# Editing an antibody Fv against ribosomal protein bL12

The most distinctive residue at this site is a helix aspartate, whose negative charge sits right beside a patch of isoleucine and leucine side chains. The target is large ribosomal subunit protein bL12 from Blochmanniella pennsylvanica, and the binder is an antibody Fv. All structures and binding effects here are a prediction model's presumably sensible guesses, not measurements.

Target sequence: MSLTKEQILDAISNMSVMDIVRLTSMMEEKFGVSTASLTTVEPDTSEAIVEEQTEFNVFLTAIGNNKIPVIKTVRSITGLGLKEAKELVESAPVILKESINKDDAETLKKTLETVGASVEIK

Starting design: VH: QVQLVQSGAEVKKPGASVKVSCKASGYFFDFSDINWVRQAPRQGLEWMGMINPDRDTTRYAQKFKDRVTMTRDTSTSTVYMELSSLRSEDTAVYYCARFEAKSILPLVDYWGQGTLVTVSS VL: DIVMTQTPLSLSVTPGQPASISCRSSESLEANDGRNLLYWYLHKPGQPPQLLIYLASRRFSGVPDRFSGSGSGTDFTLKISRVEAEDVGVYYCMQTRHFPYTFGGGTKVEIK

Computed backbone of the complex, before any changes:
Amino acid sequence: MSLTKEQILDAISNMSVMDIVRLTSMMEEKFGVSTASLTTVEPDTSEAIVEEQTEFNVFLTAIGNNKIPVIKTVRSITGLGLKEAKELVESAPVILKESINKDDAETLKKTLETVGASVEIK
Amino acid sequence: QVQLVQSGAEVKKPGASVKVSCKASGYFFDFSDINWVRQAPRQGLEWMGMINPDRDTTRYAQKFKDRVTMTRDTSTSTVYMELSSLRSEDTAVYYCARFEAKSILPLVDYWGQGTLVTVSS
Amino acid sequence: DIVMTQTPLSLSVTPGQPASISCRSSESLEANDGRNLLYWYLHKPGQPPQLLIYLASRRFSGVPDRFSGSGSGTDFTLKISRVEAEDVGVYYCMQTRHFPYTFGGGTKVEIK
């Protein structure tokens, strides 16, 4: 006896919040995994679990009017030598760092924007 | 200038633990992973594992997985490597190193001065 | 684990003569973006390893131009056009394509 994905989704969408919490606990026990991210799902949604972004990429998009201060700042952040930092900065738009947390991404952005660079966090 | 400064040499007995520190300076500490590499006498270089200071996550070589713990203290820009249940074959010079393995940047690679750990009865 | 095989195990070189060291990996070191994640180090006793070549062929800052790296995929070569006394030590290749990172067994370079 098999149930379709649509039947399962329909049944879940009609459940109360308390029933969903109970079902989540049963799934954790049966599959041996954490479903803690499911606790952020709103009661009236049938969508996949939405998780907040925890990893960010920092892009140097433009160097602005003052190339030398940007190069110096990139050196202080990355520890790159002068030649390597200059090549990186002159390659903008370029990715500076992948997969970092939000606070560190914002720290890098603020630091570089202070010296006139344009930075995006994605 | 990037610098990685390690704690001093240690002498330990079998079964003890050792904790080696590595203080980083000259760059944004969370920017790069710190790796630990050792060299036993008359042996080659051996990678032990790494820590991502940004997310406080670690990867260990299978050989060391049950005995090694790597931690970091962002406020002092310092990482630590603790190796437990020491054996005589753990006698080695231990290095911390900054690697940019996944970076599209021109890679910059810096090593600490090394820490001799001697395990003897 | 990726096995890194270096040849020869040792070289004894007359000063001013060329040297060539081979590194072979058990798997391709080419990343999805086409870069070869292969590094060459010189390790002198009492000092930390020194990076010479990164990404198979790029010379690290401050490294003399007599050092060059070449190769791709699974076969890599470090060349020293004219060996000098300061080049004595053990040379290692290292890969960062897959965990665990692994080193070659080393090639000892000596002056005759």

Numbering runs sequentially along each chain rather than by an antibody scheme, and the aspartate is target D104. At the start, heavy CDR-H1 lies against target I77, D104 and L108, CDR-H2 meets target S99 to N101, and CDR-H3 reaches target L80, L88, I95 and L96. Each variant is compared with the baseline, meaning the best design so far.

## 1. Heavy 30, 102 and 107, light 33

The heavy edits are D to K at position 30, K to S at position 102 and L to R at position 107, with light D to N at position 33. Heavy D30 lies against target D104, heavy K102 grazes target E98, and the other two make no lasting contact.

This variant is expected to be a far weaker binder and is dropped. It cannot be placed reliably on the target, so contacts do not identify a culprit.

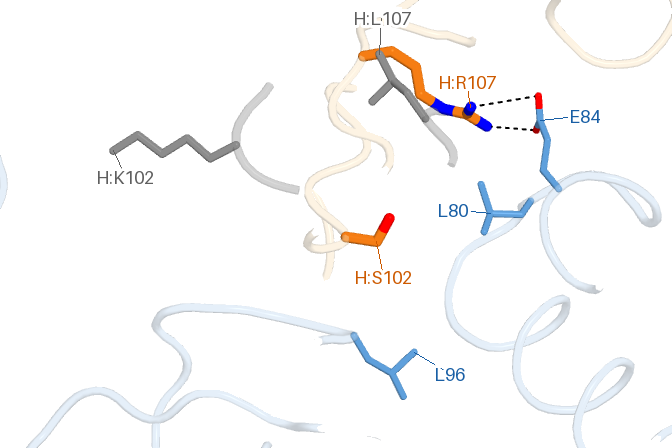
Heavy L to R at position 107 and K to S at position 102, with the old binder overlaid on the new pose, old side chains gray, new ones orange, and target L80, E84 and L96 blue. The close-ups each come from a single predicted structure, whose polar contacts are dashed; only those that persist from model to model count as bonds in the text.

## 2. Heavy 30 and 54

Heavy D to K at position 30 is paired with D to N at position 54, in CDR-H2. Both aspartates sit near target D104, and heavy D54 also touches target I100 and hydrogen bonds with target N101.

The pair is predicted to diminish binding, so the baseline stays. Heavy K30 forms a salt bridge with target D104, but heavy N54 bonds to the backbone of target S99 instead of N101, and heavy F28 leaves target T107 and L108. Those losses may outweigh the new bridge.

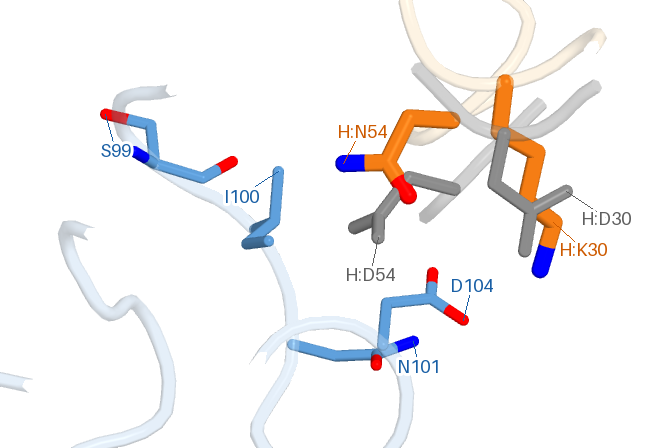
Heavy D to N at position 54 and D to K at position 30, with target S99, I100, N101 and D104.

## 3. Heavy 28, light 58

The edits are heavy F to Y at position 28 and light R to K at position 58. Heavy F28 nestles among target I77, D104, T107 and L108, while light R58 has no steady partner.

By the score, this variant is far inferior and is discarded. No trustworthy pose emerges. A hydroxyl may be unwelcome in that largely nonpolar patch, though neither edit is tested alone.

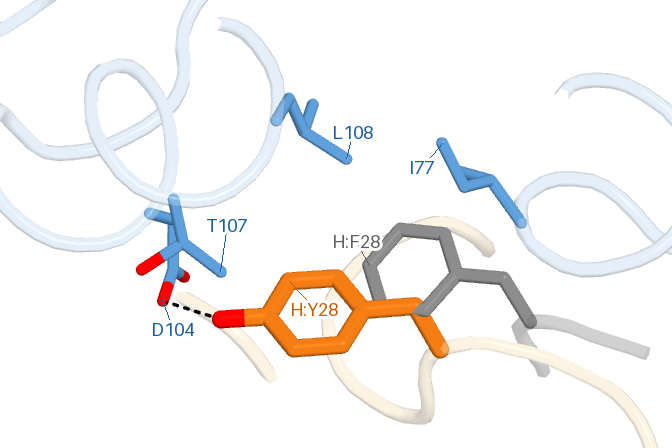
Heavy F to Y at position 28, with target I77, D104, T107 and L108.

## 4. Heavy 30 and 54

Here the heavy edits are D to G at position 30 and D to S at position 54, replacing the aspartates next to target D104.

The result is expected to be a far stronger binder and becomes the baseline. In a shifted pose, heavy S54 keeps contact with target I100 and the N101 backbone and hydrogen bonds to target D104. Heavy G30 only brushes the target, and heavy N52 gains a bond to the target S99 backbone. Relieving charge repulsion while preserving the CDR-H2 backbone bonds is the likely reason, with the credit belonging to the pair.

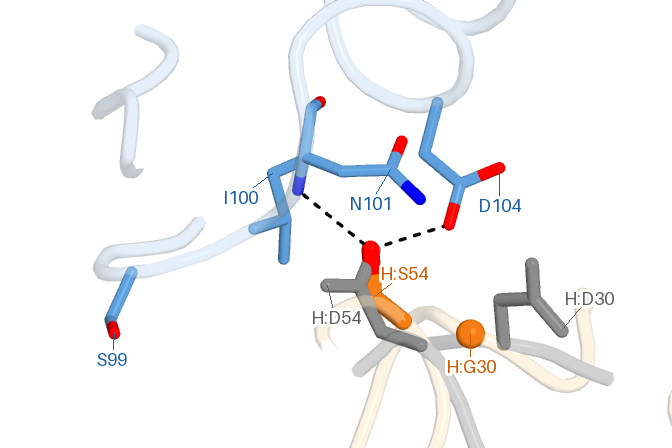
Heavy D to S at position 54 and D to G at position 30, with target S99, I100, N101 and D104.

## 5. Heavy 101 and 103

Heavy CDR-H3 takes A to G at position 101 and S to R at position 103. Neither old residue consistently touches the target.

Predicted binding is about the same, and the baseline holds. Heavy R103 bonds to the backbone of target I95 and L96 but approaches the positive target K97, and light S61 loses its bond to target E84. Gains and costs plausibly cancel.

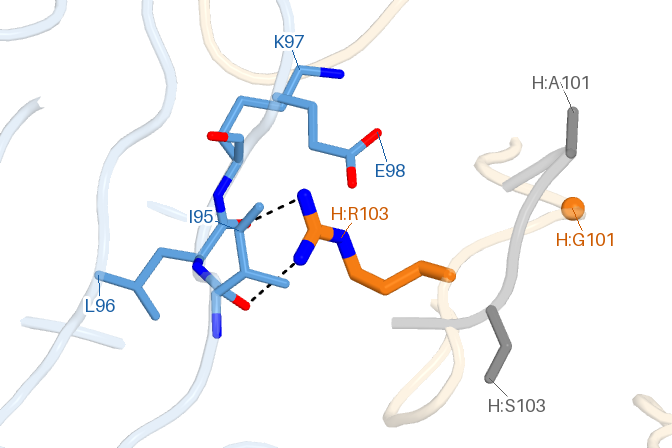
Heavy S to R at position 103 and A to G at position 101, with target I95, L96, K97 and E98.

## 6. Heavy 103 and 107

Heavy S to R at position 103 now comes with L to R at position 107. The serine has no regular partner, and the leucine skims target L80.

The score is essentially level, so neither edit is kept. The pose moves and heavy R103 again finds the backbone of target I95 and L96, while heavy F31 loses its backbone bond to target K97. Heavy R107 finds no charged partner and probably adds little.

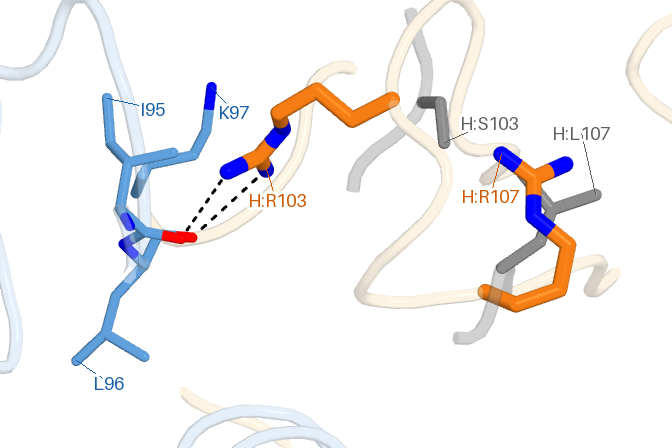
Heavy S to R at position 103 and L to R at position 107, with target I95, L96 and K97 and the old binder overlaid on the new pose.

## 7. Heavy 30

The only edit is heavy G to H at position 30, where glycine just reaches target I100 and D104.

Histidine is predicted to destabilize the complex, so glycine stays. The ring touches and hydrogen bonds to target D104, but the pose shifts, parting heavy F28 from target T107 and breaking the heavy Y110 bond to target G79. Its bulk may be hard to accommodate.

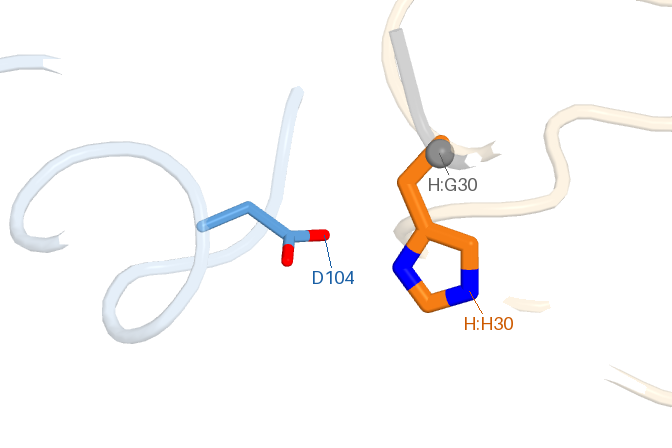
Heavy G to H at position 30 beside target D104, with the old binder overlaid on the new pose.

## 8. Heavy 28, 30, 55 and 106

The heavy edits are F to S at position 28, G to T at position 30, R to K at position 55 and P to S at position 106. Heavy F28 covers the target I77 patch, and heavy G30 grazes target D104. Heavy R55 pairs with target E55, and heavy P106 rests on target L80 and L88.

A much weaker binder is expected, and the baseline is unchanged. In the altered pose, heavy K55 keeps the salt bridge and heavy T30 bonds to target D104. However, heavy S28 retains only target I77 and heavy S106 has no steady contact, suggesting that lost nonpolar packing is the cost.

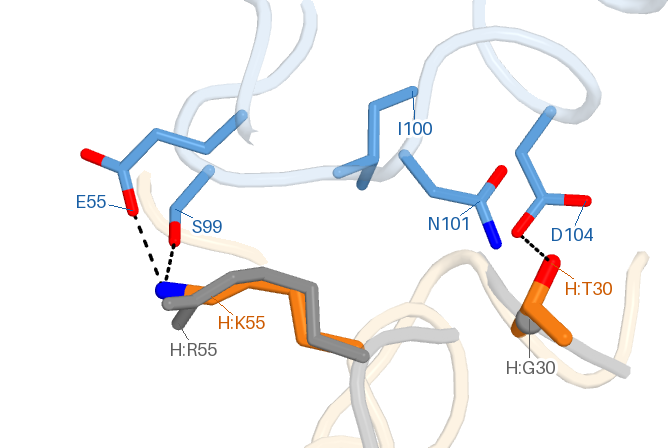
Heavy R to K at position 55 and G to T at position 30, with target E55, S99, I100, N101 and D104 and the old binder overlaid on the new pose.

## 9. Heavy 106

Heavy P to F at position 106 replaces the CDR-H3 proline lying on target L80 and L88.

This variant is probably inferior by the score and is not kept. Phenylalanine additionally reaches target T78 and L96, but the pose changes and light S61 loses its bond to target E84. Proline may help shape the loop, though the contacts do not settle this.

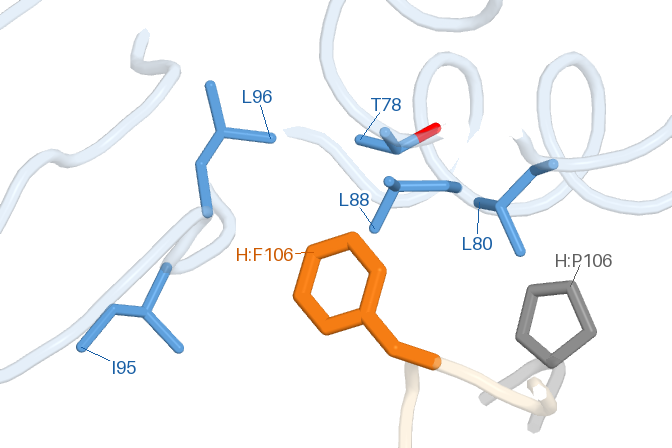
Heavy P to F at position 106, with target T78, L80, L88, I95 and L96 and the old binder overlaid on the new pose.

## 10. Heavy 30

Heavy G to N at position 30 adds an amide where glycine lightly meets target I100 and D104.

Little change in binding is predicted, and glycine is retained. Heavy N30 hydrogen bonds to target D104, and CDR-H3 gains some packing while CDR-H1 loses some. A modest neutral side chain seems tolerated here.

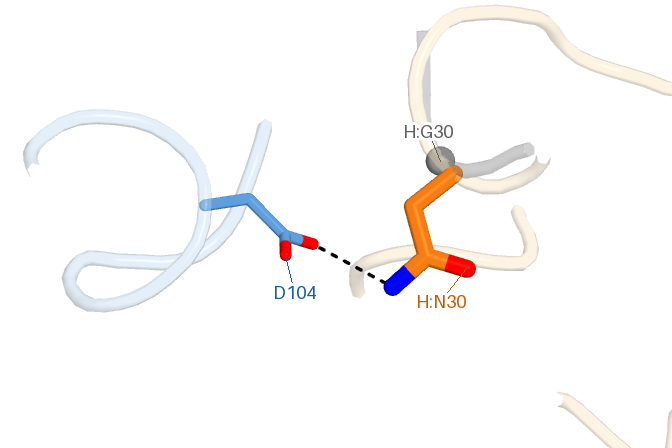
Heavy G to N at position 30 beside target D104.

## 11. Heavy 26, 32, 98 and 104

The heavy edits are G to N at position 26, S to D at position 32, R to Q at position 98 and I to V at position 104. The glycine skims target S76 and G79, and the serine skims target K97. The arginine bonds to the target T78 backbone, while the isoleucine has no stable contact.

Together they are predicted to destabilize the complex severely and are dropped. Losing the arginine's bond could matter, but without a dependable pose the cause stays open.

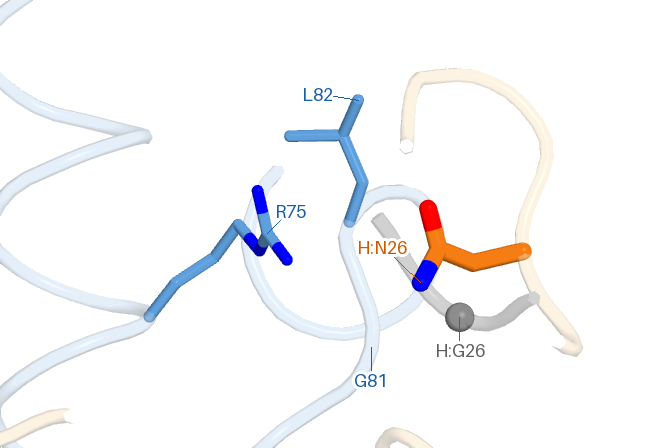
Heavy G to N at position 26, with target R75, G81 and L82 and the old binder overlaid on the new pose.

## 12. Heavy 27, 28, 31 and 98

This variant has heavy Y to S at position 27, F to V at position 28, F to T at position 31 and R to H at position 98. Between them, the aromatics cover target residues including I77, T78, L96 and L108, and the arginine holds the target T78 backbone.

It is far inferior by the score, leaving the baseline in place. The pose is too uncertain to read, although stripping CDR-H1 of its rings plausibly removes much of the hydrophobic contact.

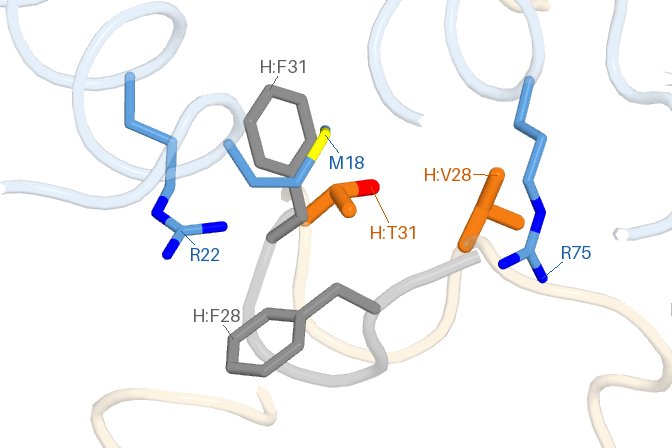
Heavy F to T at position 31 and F to V at position 28, with target M18, R22 and R75 and the old binder overlaid on the new pose.

## 13. Heavy 100 to 103

Heavy CDR-H3 takes E to L at position 100, A to G at position 101, K to T at position 102 and S to R at position 103. None of the old residues engages the target steadily.

The set is predicted to boost binding and becomes the baseline. With the pose shifted, heavy L100 lies on target T78 and L80, and heavy T102 meets target L88 and L96, bonding to the latter's backbone. Heavy R103 forms a salt bridge with target E98. Since the edits at 101 and 103 make little difference in variant 5, the gain likely needs one or both of the others, which put uncharged side chains against a leucine-rich surface.

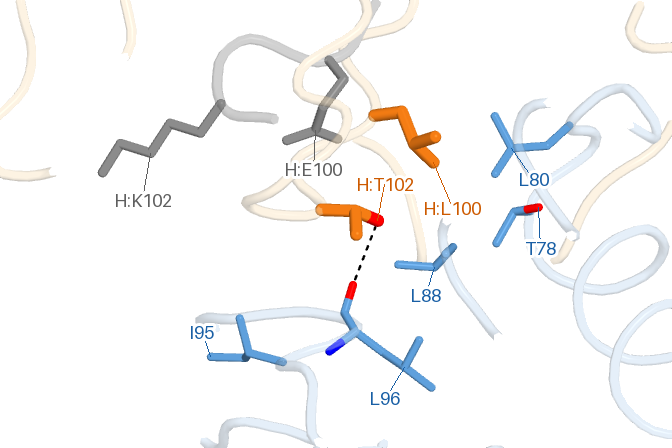
Heavy K to T at position 102 and E to L at position 100, with target T78, L80, L88, I95 and L96 and the old binder overlaid on the new pose.

## 14. Heavy 103

Heavy R to N at position 103 replaces the arginine that touches target I95 and pairs with target E98.

The complex is predicted to be about as stable, so arginine stays. Asparagine still touches target I95 and hydrogen bonds to target E98, suggesting that the charge is dispensable.

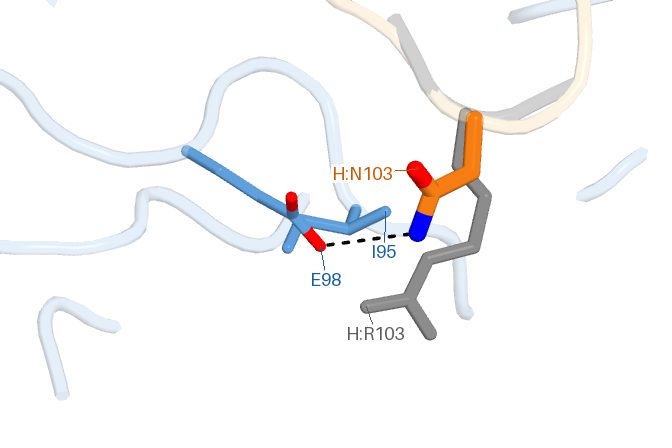
Heavy R to N at position 103, with target I95 and E98.

## 15. Heavy 107

Heavy L to R at position 107 is now made alone. The leucine has only glancing contact with target L80 and E84.

This variant is expected to be a slightly stronger binder and is kept. Heavy R107 forms a salt bridge with target E84, which light Y54 also hydrogen bonds. Heavy T102 loses its packing and light R58 its bridge to target E87, perhaps limiting the gain. The same arginine makes no such bridge in variant 6, so its value probably depends on the surrounding loop.

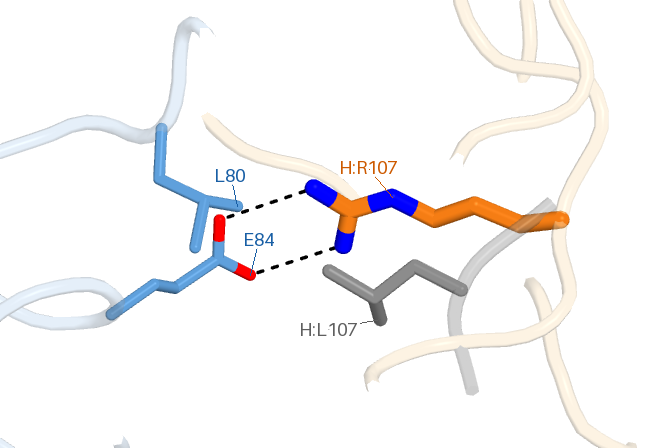
Heavy L to R at position 107, with target L80 and E84.

## What this target wants

The best design overall is variant 15, which also carries the edits of variants 4 and 13 and is expected to be a far stronger binder than the start.

Final design: VH: QVQLVQSGAEVKKPGASVKVSCKASGYFFGFSDINWVRQAPRQGLEWMGMINPSRDTTRYAQKFKDRVTMTRDTSTSTVYMELSSLRSEDTAVYYCARFLGTRILPRVDYWGQGTLVTVSS VL: DIVMTQTPLSLSVTPGQPASISCRSSESLEANDGRNLLYWYLHKPGQPPQLLIYLASRRFSGVPDRFSGSGSGTDFTLKISRVEAEDVGVYYCMQTRHFPYTFGGGTKVEIK

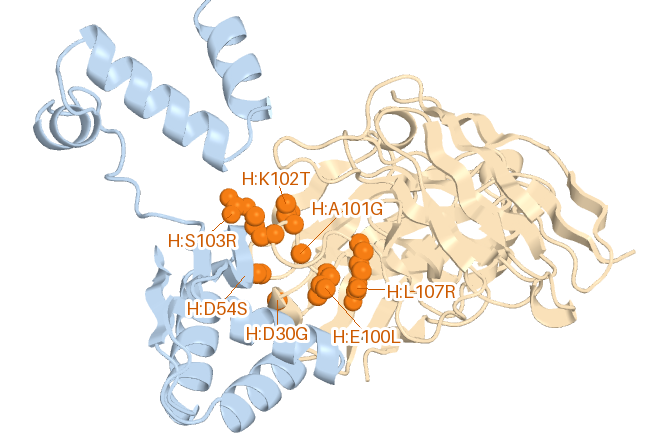
The whole final complex, with the target pale blue, the binder pale orange and side chains that differ from the start as orange spheres.

The predictions favor an aromatic CDR-H1, with heavy Y27, F28 and F31 covering target I77, T78 and L108, and heavy R98 bonding to the target T78 backbone, although these positions are only edited in groups. Near target D104, they favor small neutral residues: glycine or asparagine at heavy 30 and serine at heavy 54. Next to these, heavy R55 pairs with target E55.

In CDR-H3, the favored design has uncharged residues at heavy 100 to 102, and heavy I104 against target L88 and L96. Arginine or asparagine suits heavy 103, proline is probably preferable at heavy 106, and arginine at heavy 107 helps slightly when it reaches target E84.

The predictions argue against a pair of acids beside target D104, a bulky histidine at heavy 30, and sets of edits that shrink the CDR-H1 aromatics. They also give little reason to chase a new polar bond at the expense of existing packing.